The binder covers a largely helical surface of the methylated-DNA-(protein)-cysteine S-methyltransferase from Candidatus Koribacter versatilis. One part of this surface presents arginine, lysine, tryptophan and histidine side chains, and another presents a loop with neighbouring leucines. The binder, an 88-residue minibinder, meets it mainly through helices 2 and 3, with help from helix 4.

Target sequence: MRYATHVPKTDKNLFKEFLAQIRRIPRGKVATYGDVAYAAGYPGYARQVAWALHGGGGSVPWQRVVGSEGKILLTGEHGFEQRMRLQGEGVSFIGLRVDMKTHHFSFFGKKKPAKKKSAAKKR

Starting binder sequence: MSDKEIKKRLIEALKEVIEMLYEEGAIDEEQKEDELEVADEDDFKRGSISDIAQKISFIIAGIAEDSGLPDELLEKAYKKINKVLEEQ

Predicted starting complex, target first:
Amino acid sequence: MRYATHVPKTDKNLFKEFLAQIRRIPRGKVATYGDVAYAAGYPGYARQVAWALHGGGGSVPWQRVVGSEGKILLTGEHGFEQRMRLQGEGVSFIGLRVDMKTHHFSFFGKKKPAKKKSAAKKR
Amino acid sequence: MSDKEIKKRLIEALKEVIEMLYEEGAIDEEQKEDELEVADEDDFKRGSISDIAQKISFIIAGIAEDSGLPDELLEKAYKKINKVLEEQ
């Protein structure tokens, strides 16, 4: 096997982890591709979440996975279907984006953003 | 044009999109090779025209999210795919 890294690209365990996180997103809520990857323990793997969805997305609420800031990244018929399904779940939109203030699901619960004071600054 | 031919042209269009994104500097060579390999998988090519178009849409969406594609580049990518669907 000359391309050892290739086998992990279709790694069933990795995709199972992503799909499991997607199943946790409740009706009426959404998460980003990056959120799913981070929740699965693979920060920076948003692209691989999309790979998992094309291979097994029919078994999970794929419509609840959106782009950063609520952007519907699928277009045409599939973007329309995603929007229609989310609206049927009670998800509201501000223009072309999901209202993330209202509908964003946090896999890790609520955390205070205290770091702004301590990270301020300029060392 | 037959369904088989339309599906083949959809896969070709996806590969053209991946190459374009590499040429535009939106993805690196390793990412390009990974996405081209996924596009050639038997499981990816399975299904109806609509199934394959949805799989293509997920691939493009994943790249857009990971690489932060400008809206114009994302629209250009989808236009290449939609042209196949509209002409066939």

All structures here are predicted by computer, and all effects are calculated from their interfaces rather than measured. Each trial makes one or more swaps in the reference, meaning the best binder so far.

## Trial 1: Glu65Lys

Glu65Lys is predicted to destabilize the complex severely. In the reference, Glu65 on helix 3 lies against target Tyr33, Gly67 and Ser68, and hydrogen-bonds to both the backbone and side chain of that serine. The variant cannot be placed reliably on the target. Lysine cannot accept hydrogen bonds as a carboxylate does, which probably removes an anchor.

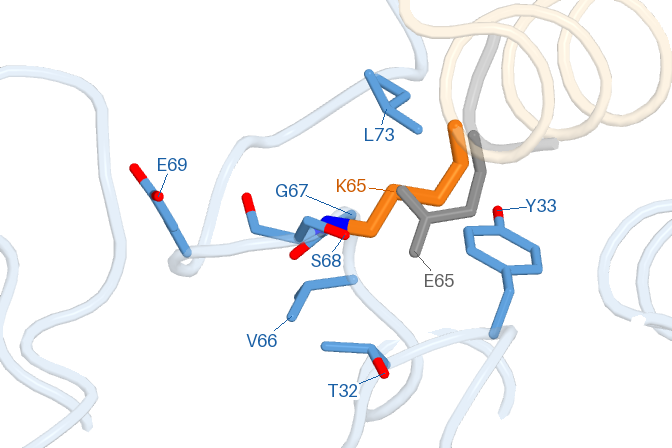
Glu65Lys laid onto the reference pose near target Tyr33, Gly67 and Ser68, with the old side chain gray, the new one orange and target residues blue. Each close-up shows one of several predicted models, with close polar atoms joined by dashes; a bond that most other predictions lack is treated as absent in the text.

## Trial 2: Glu35Phe

With Glu35Phe, the modelled interface deteriorates. Glu35 on helix 2 forms a salt bridge with target Arg47 and a hydrogen bond to target Trp51. Phenylalanine can supply neither, which may explain why the variant's binding mode is uncertain.

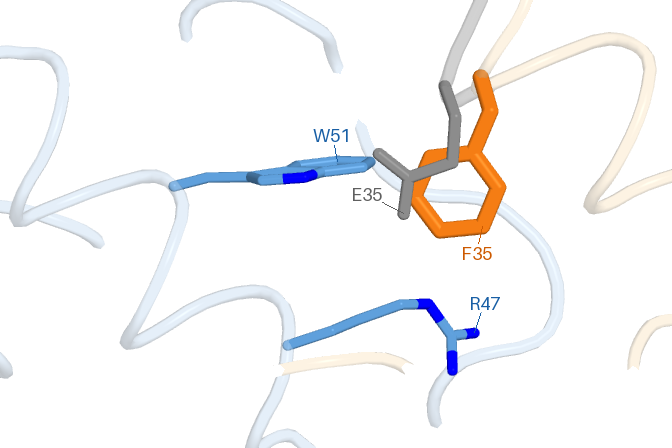
Glu35Phe beside target Arg47 and Trp51.

## Trial 3: Val38Ile

Val38Ile is predicted to be neutral. Either side chain on helix 2 rests against target Trp51, and isoleucine also reaches target Lys9. Binder Glu37 loses its salt bridge to that lysine, while binder Ser57 gains a hydrogen bond to target His78. The changes may offset one another, and the reference keeps valine.

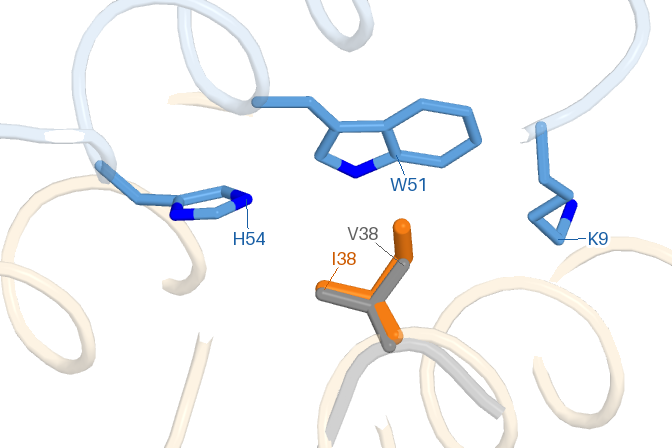
Val38Ile with target Lys9, Trp51 and His54.

## Trial 4: Asp34Arg + Glu35Gln

Asp34Arg + Glu35Gln is predicted to be strongly deleterious. Both original acids on helix 2 pair with target Arg47, and the variant has no dependable placement. Reversing one charge and neutralizing the other probably leaves this helix poorly matched to a basic surface, though the trial does not separate the swaps.

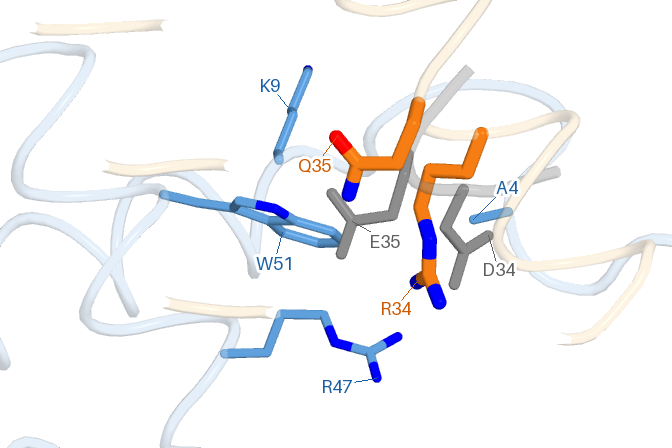
Asp34Arg + Glu35Gln near target Lys9, Arg47 and Trp51.

## Trial 5: Ser57Gln

Ser57Gln is predicted to stabilize the complex. Serine on helix 3 only grazes target Leu74 and His78. Glutamine packs against both and against target Thr75, hydrogen-bonding to the threonine's backbone, while binder Glu65 gains contact with target Leu73. The longer side chain seems to bring a polar group within reach of the loop. This variant becomes the reference.

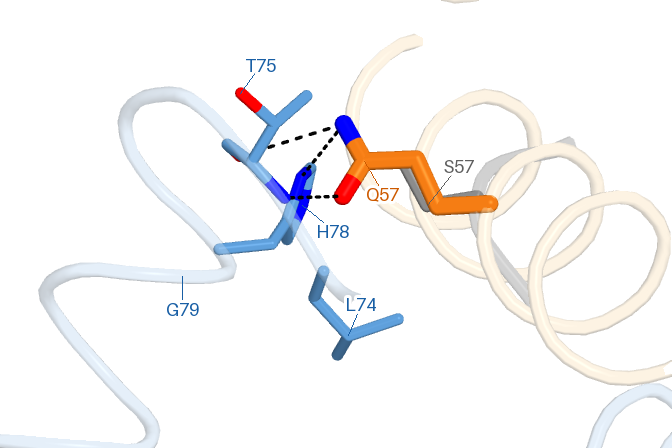
Ser57Gln with target Leu74, Thr75 and His78.

## Trial 6: Ala61Ile

The modelled interface deteriorates sharply with Ala61Ile. Alanine on helix 3 touches target Leu73, and isoleucine adds target Tyr33 and Leu74. Elsewhere, binder Phe58 gains contact with target His54, but binder Asp34, Val38 and Gln57 lose their packing against target Trp51, His54 and Thr75, respectively. Extra bulk at this close approach probably shifts how the binder sits.

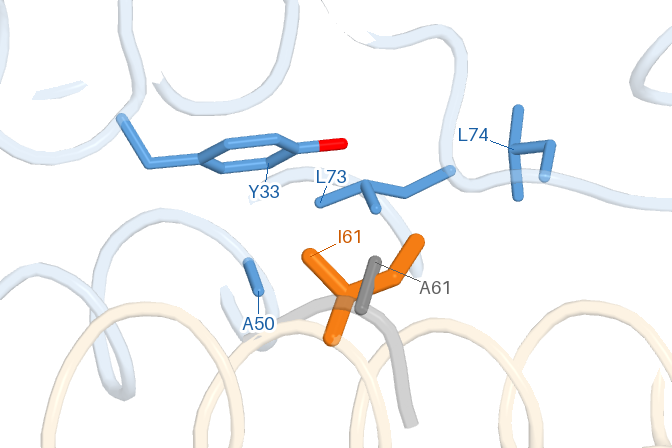
Ala61Ile among target Tyr33, Ala50, Leu73 and Leu74.

## Trial 7: Ser50Gly

Ser50Gly is predicted to be deleterious. Ser50 on helix 3 hydrogen-bonds to target His78 through both backbone and side chain, whereas glycine hardly meets it. Binder Val38 and Glu65 also lose some packing. The missing hydrogen bonds are a plausible cause, and glycine's flexibility may loosen the helix too.

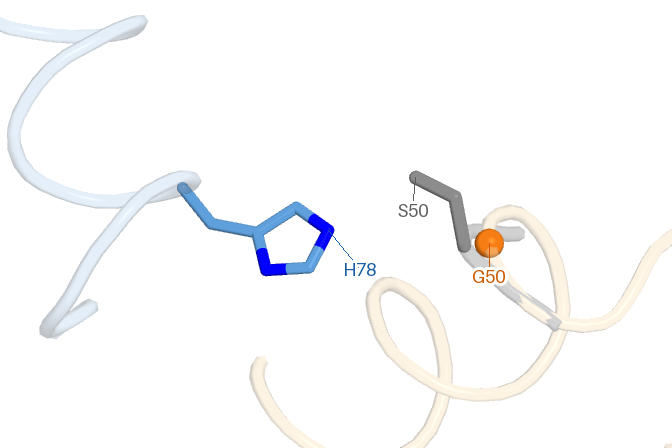
Ser50Gly next to target His78.

## Trial 8: Tyr78Gln

Tyr78Gln is predicted to destabilize the complex. Binder Tyr78 on helix 4 hydrogen-bonds to the backbone of target Leu73 and leans on target Thr75. Glutamine still touches the threonine and moves its hydrogen bond there. Meanwhile, binder Gln57 loses packing against target Thr75, and binder Ser50 loses its backbone bond to target His78. The rigid ring may support this region better than a flexible chain does.

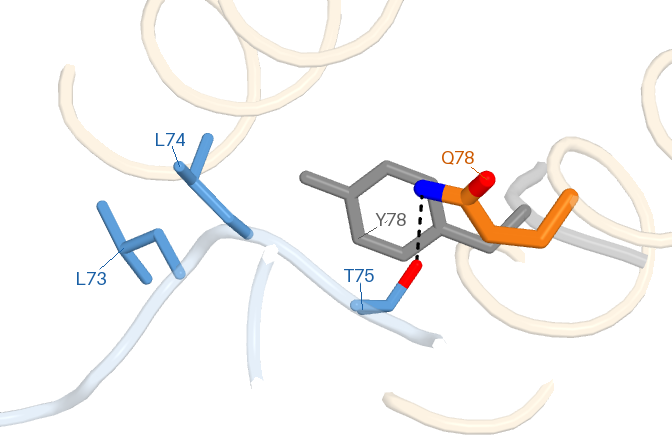
Tyr78Gln along target Leu73, Leu74 and Thr75.

## Trial 9: Gln57Val

With Gln57Val, the complex is predicted to be far less stable. Glutamine spans the gap from helix 3 to target Leu74, Thr75 and His78, while the valine variant finds no convincing binding mode. Short reach alone seems insufficient to explain this, since the starting design has serine here. Valine's branching and lack of a polar group may add to the cost.

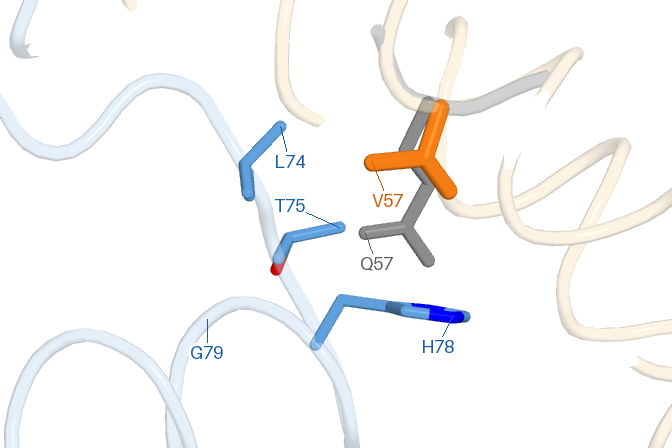
Gln57Val with target Leu74, Thr75 and His78.

## Trial 10: Val38Thr + Gly62Glu

Val38Thr + Gly62Glu is predicted to be highly deleterious. In the reference, Val38 contacts target Lys9, Trp51 and His54, and Gly62 on helix 3 skims target Arg47 and Ala50. The variant's position on the target is unresolved. Glutamate may not fit where glycine sits, or threonine may weaken nonpolar packing, but neither swap is tested alone.

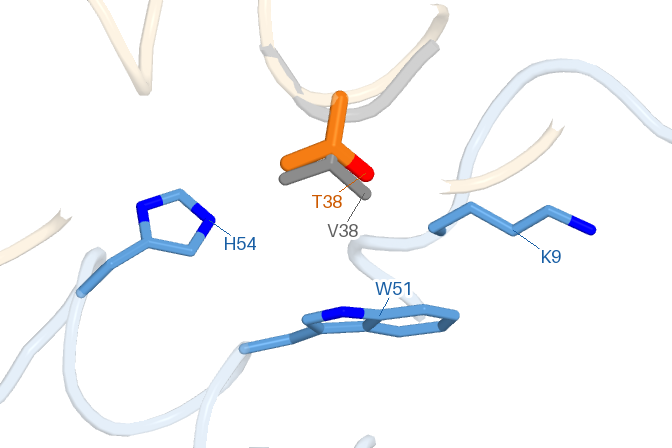
Val38Thr laid onto the reference pose near target Lys9, Trp51 and His54.

## Trial 11: Leu74Ser

Leu74Ser makes the modelled interface deteriorate greatly. Binder Leu74 on helix 4 only brushes target Leu73, and serine keeps no consistent contact. So small a change in contacts does not explain the outcome. The leucine may instead help hold the binder's own helices together.

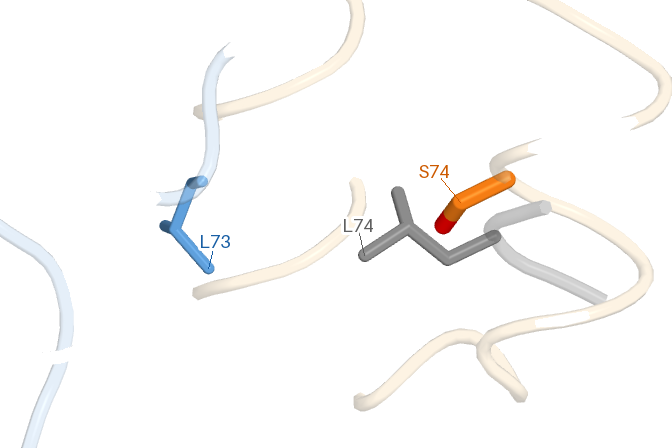
Leu74Ser on the binder, opposite target Leu73.

## Trial 12: Glu35Asp + Ala61Leu

Together, Glu35Asp + Ala61Leu are predicted to destabilize the complex. The shorter Asp35 keeps the salt bridge to target Arg47 but loses the packing and hydrogen bond with target Trp51. Leu61, like isoleucine earlier, extends beyond target Leu73 to Tyr33 and Leu74. Binder Phe58 trades target Trp62 for Ala50 and His54, and binder Gln57 leaves target His78. Lost reach, crowding or both could be responsible.

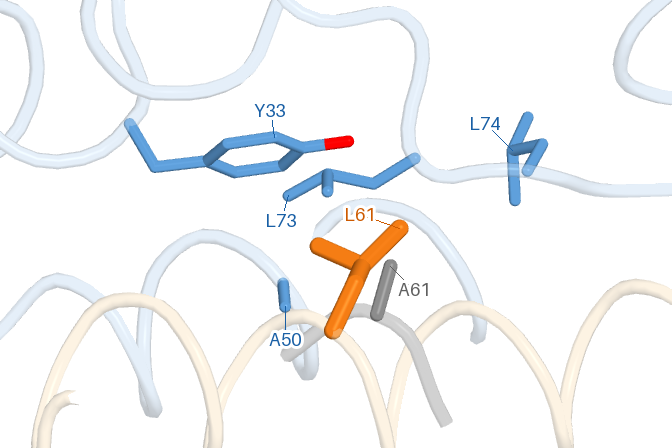
Ala61Leu among target Tyr33, Ala50, Leu73 and Leu74.

## Trial 13: Glu37Asp + Tyr78Arg

Glu37Asp + Tyr78Arg is predicted to be deleterious. On helix 2, aspartate gives up a marginal contact with target Lys9. On helix 4, arginine reproduces tyrosine's bond to the target Leu73 backbone and its packing against target Thr75. These contacts leave the decline unexplained. A preference for the aromatic ring would agree with trial 8, but the accompanying swap may also contribute.

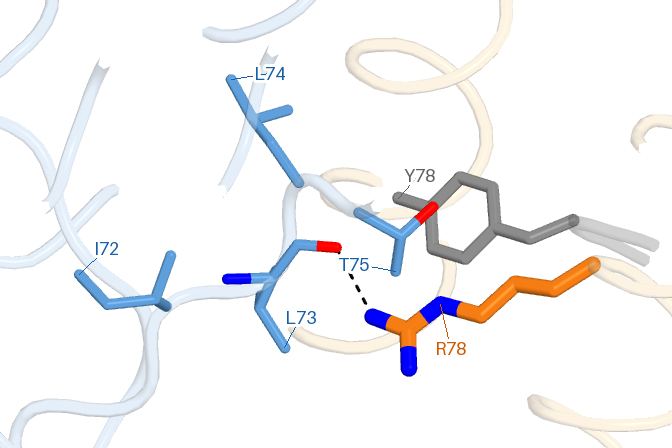
Tyr78Arg along target Ile72, Leu73, Leu74 and Thr75.

## Trial 14: Asp34Arg

On its own, Asp34Arg is predicted to destabilize the complex strongly. In the current reference, Asp34 forms salt bridges with target Lys9 and Arg47. Arginine still touches target Trp51 but loses those pairings and comes close to target Arg123, while binder Ile59 loses contact with the tryptophan. Charge repulsion is a likely cause, and this swap could account for much of the decline in trial 4.

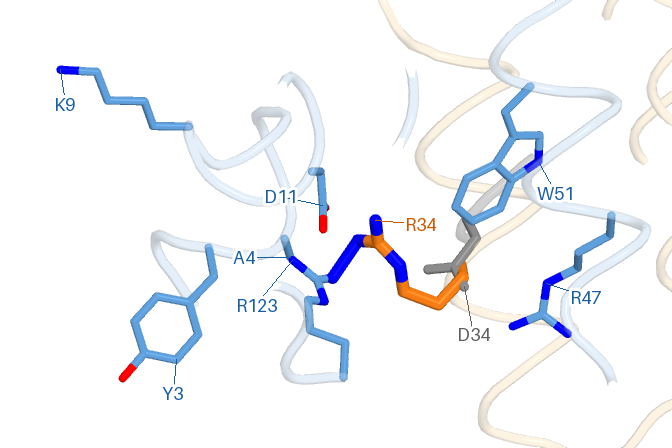
Asp34Arg with target Lys9, Arg47, Trp51 and Arg123.

## Trial 15: Phe44Met + Ala53Ser

The modelled interface improves with Phe44Met + Ala53Ser. In the binder loop before helix 3, methionine lies against target His54 just as phenylalanine does. On helix 3, serine turns a glancing contact with target His78 into packing and a hydrogen bond, and the backbone of binder Gln54 also bonds to that histidine. These polar contacts offer an explanation, although neither swap is isolated. Both enter the reference.

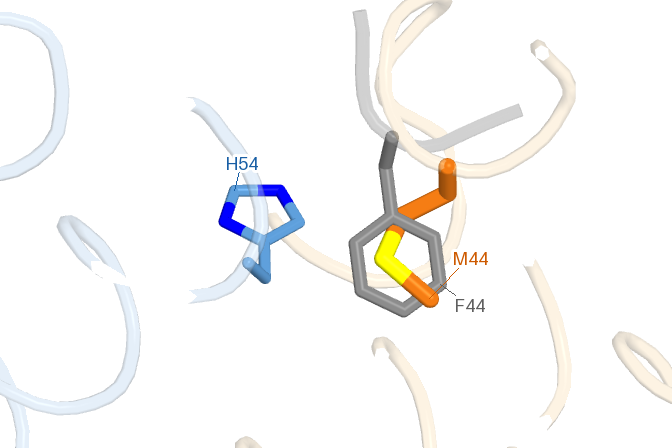
Phe44Met beside target His54.

## Trial 16: Phe58Tyr

Phe58Tyr is predicted to be deleterious. Phe58 on helix 3 nestles among target Leu53, Trp62 and Leu74. Tyrosine keeps the leucines but exchanges the tryptophan for target Tyr33 and His54, and binder Ser53 and Gln57 lose contacts with target His78. The added hydroxyl probably suits this hydrophobic patch poorly and displaces the ring.

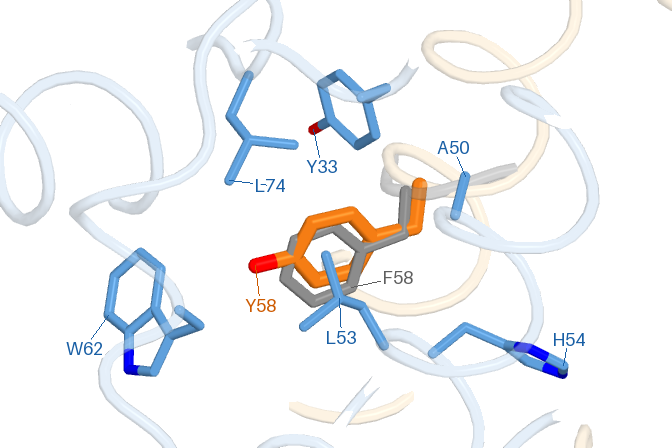
Phe58Tyr among target Tyr33, Leu53, His54, Trp62 and Leu74.

## Trial 17: Ile59Asp

Ile59Asp is predicted to be strongly beneficial. Isoleucine on helix 3 rests against target Trp51 and His54, whereas aspartate hydrogen-bonds to the histidine. Binder Lys55 gains a bond to the same histidine's backbone, and binder Asp43 settles against target His54 and Gly55. This polar network appears to outweigh the lost packing and the loss of binder Asp34's salt bridge to target Arg47. The swap is carried into the reference.

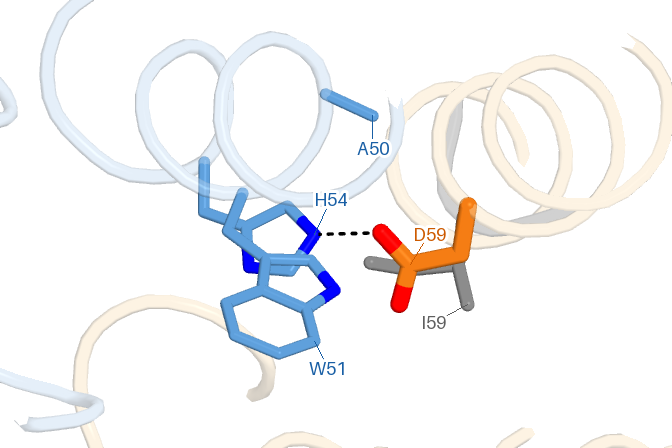
Ile59Asp with target Ala50, Trp51 and His54.

## Trial 18: Asp66Glu + Ser67Glu

Asp66Glu + Ser67Glu leaves the modelled interface about as favorable as before. Glu66 on helix 3 retains the packing and salt bridge with target Arg47 and adds a hydrogen bond to its backbone. Binder position 67 makes no lasting target contact as either residue. Either acid seems adequate at position 66, and the reference stays as it is.

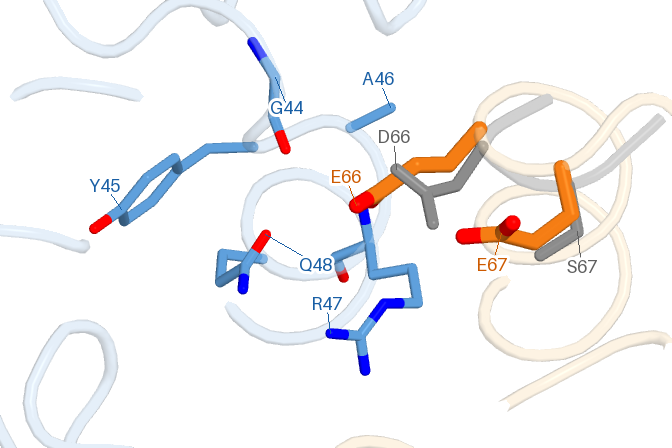
Asp66Glu + Ser67Glu near target Gly44, Ala46 and Arg47.

## The best design

The best design carries Phe44Met + Ala53Ser + Ser57Gln + Ile59Asp. Its interface is modelled with confidence and is predicted to be far more favorable than that of the starting binder.

Final binder sequence: MSDKEIKKRLIEALKEVIEMLYEEGAIDEEQKEDELEVADEDDMKRGSISDISQKIQFDIAGIAEDSGLPDELLEKAYKKINKVLEEQ

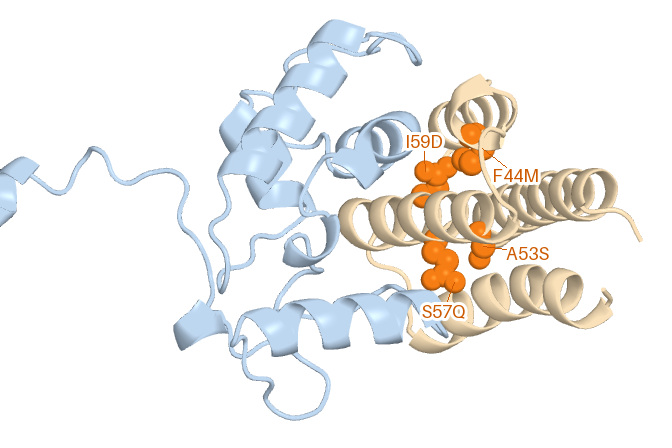
The whole final complex, with the target pale blue, the binder pale orange and the side chains that differ from the start as orange spheres.

## What this target wants

The predictions favor a compact hydrophobic center surrounded by well-placed polar groups, mostly on binder helix 3. At the center, they favor phenylalanine at binder position 58, against target Leu53, Trp62 and Leu74, and a small alanine at position 61, against target Leu73.

Around it, they favor binder Glu65 for bonding to target Ser68, Gln57 for the backbone of target Thr75, and Asp59 for target His54. Serine is preferred to glycine at binder position 50, and Ser53, facing target His78, is favored in combination with Met44. Near target Arg47 and Trp51, the binder fares best with acids: aspartate at 34, glutamate at 35 and apparently either at 66. Position 38 accepts valine or isoleucine, and helix 4 does best keeping Leu74 and Tyr78.

The predictions argue against positive charge at binder positions 34 and 65, phenylalanine at 35, valine at 57, a ring hydroxyl at 58 and extra bulk at 61. Touching more of the target does not by itself improve the modelled complex. Each gain here comes with a new hydrogen bond to a target residue already close at hand.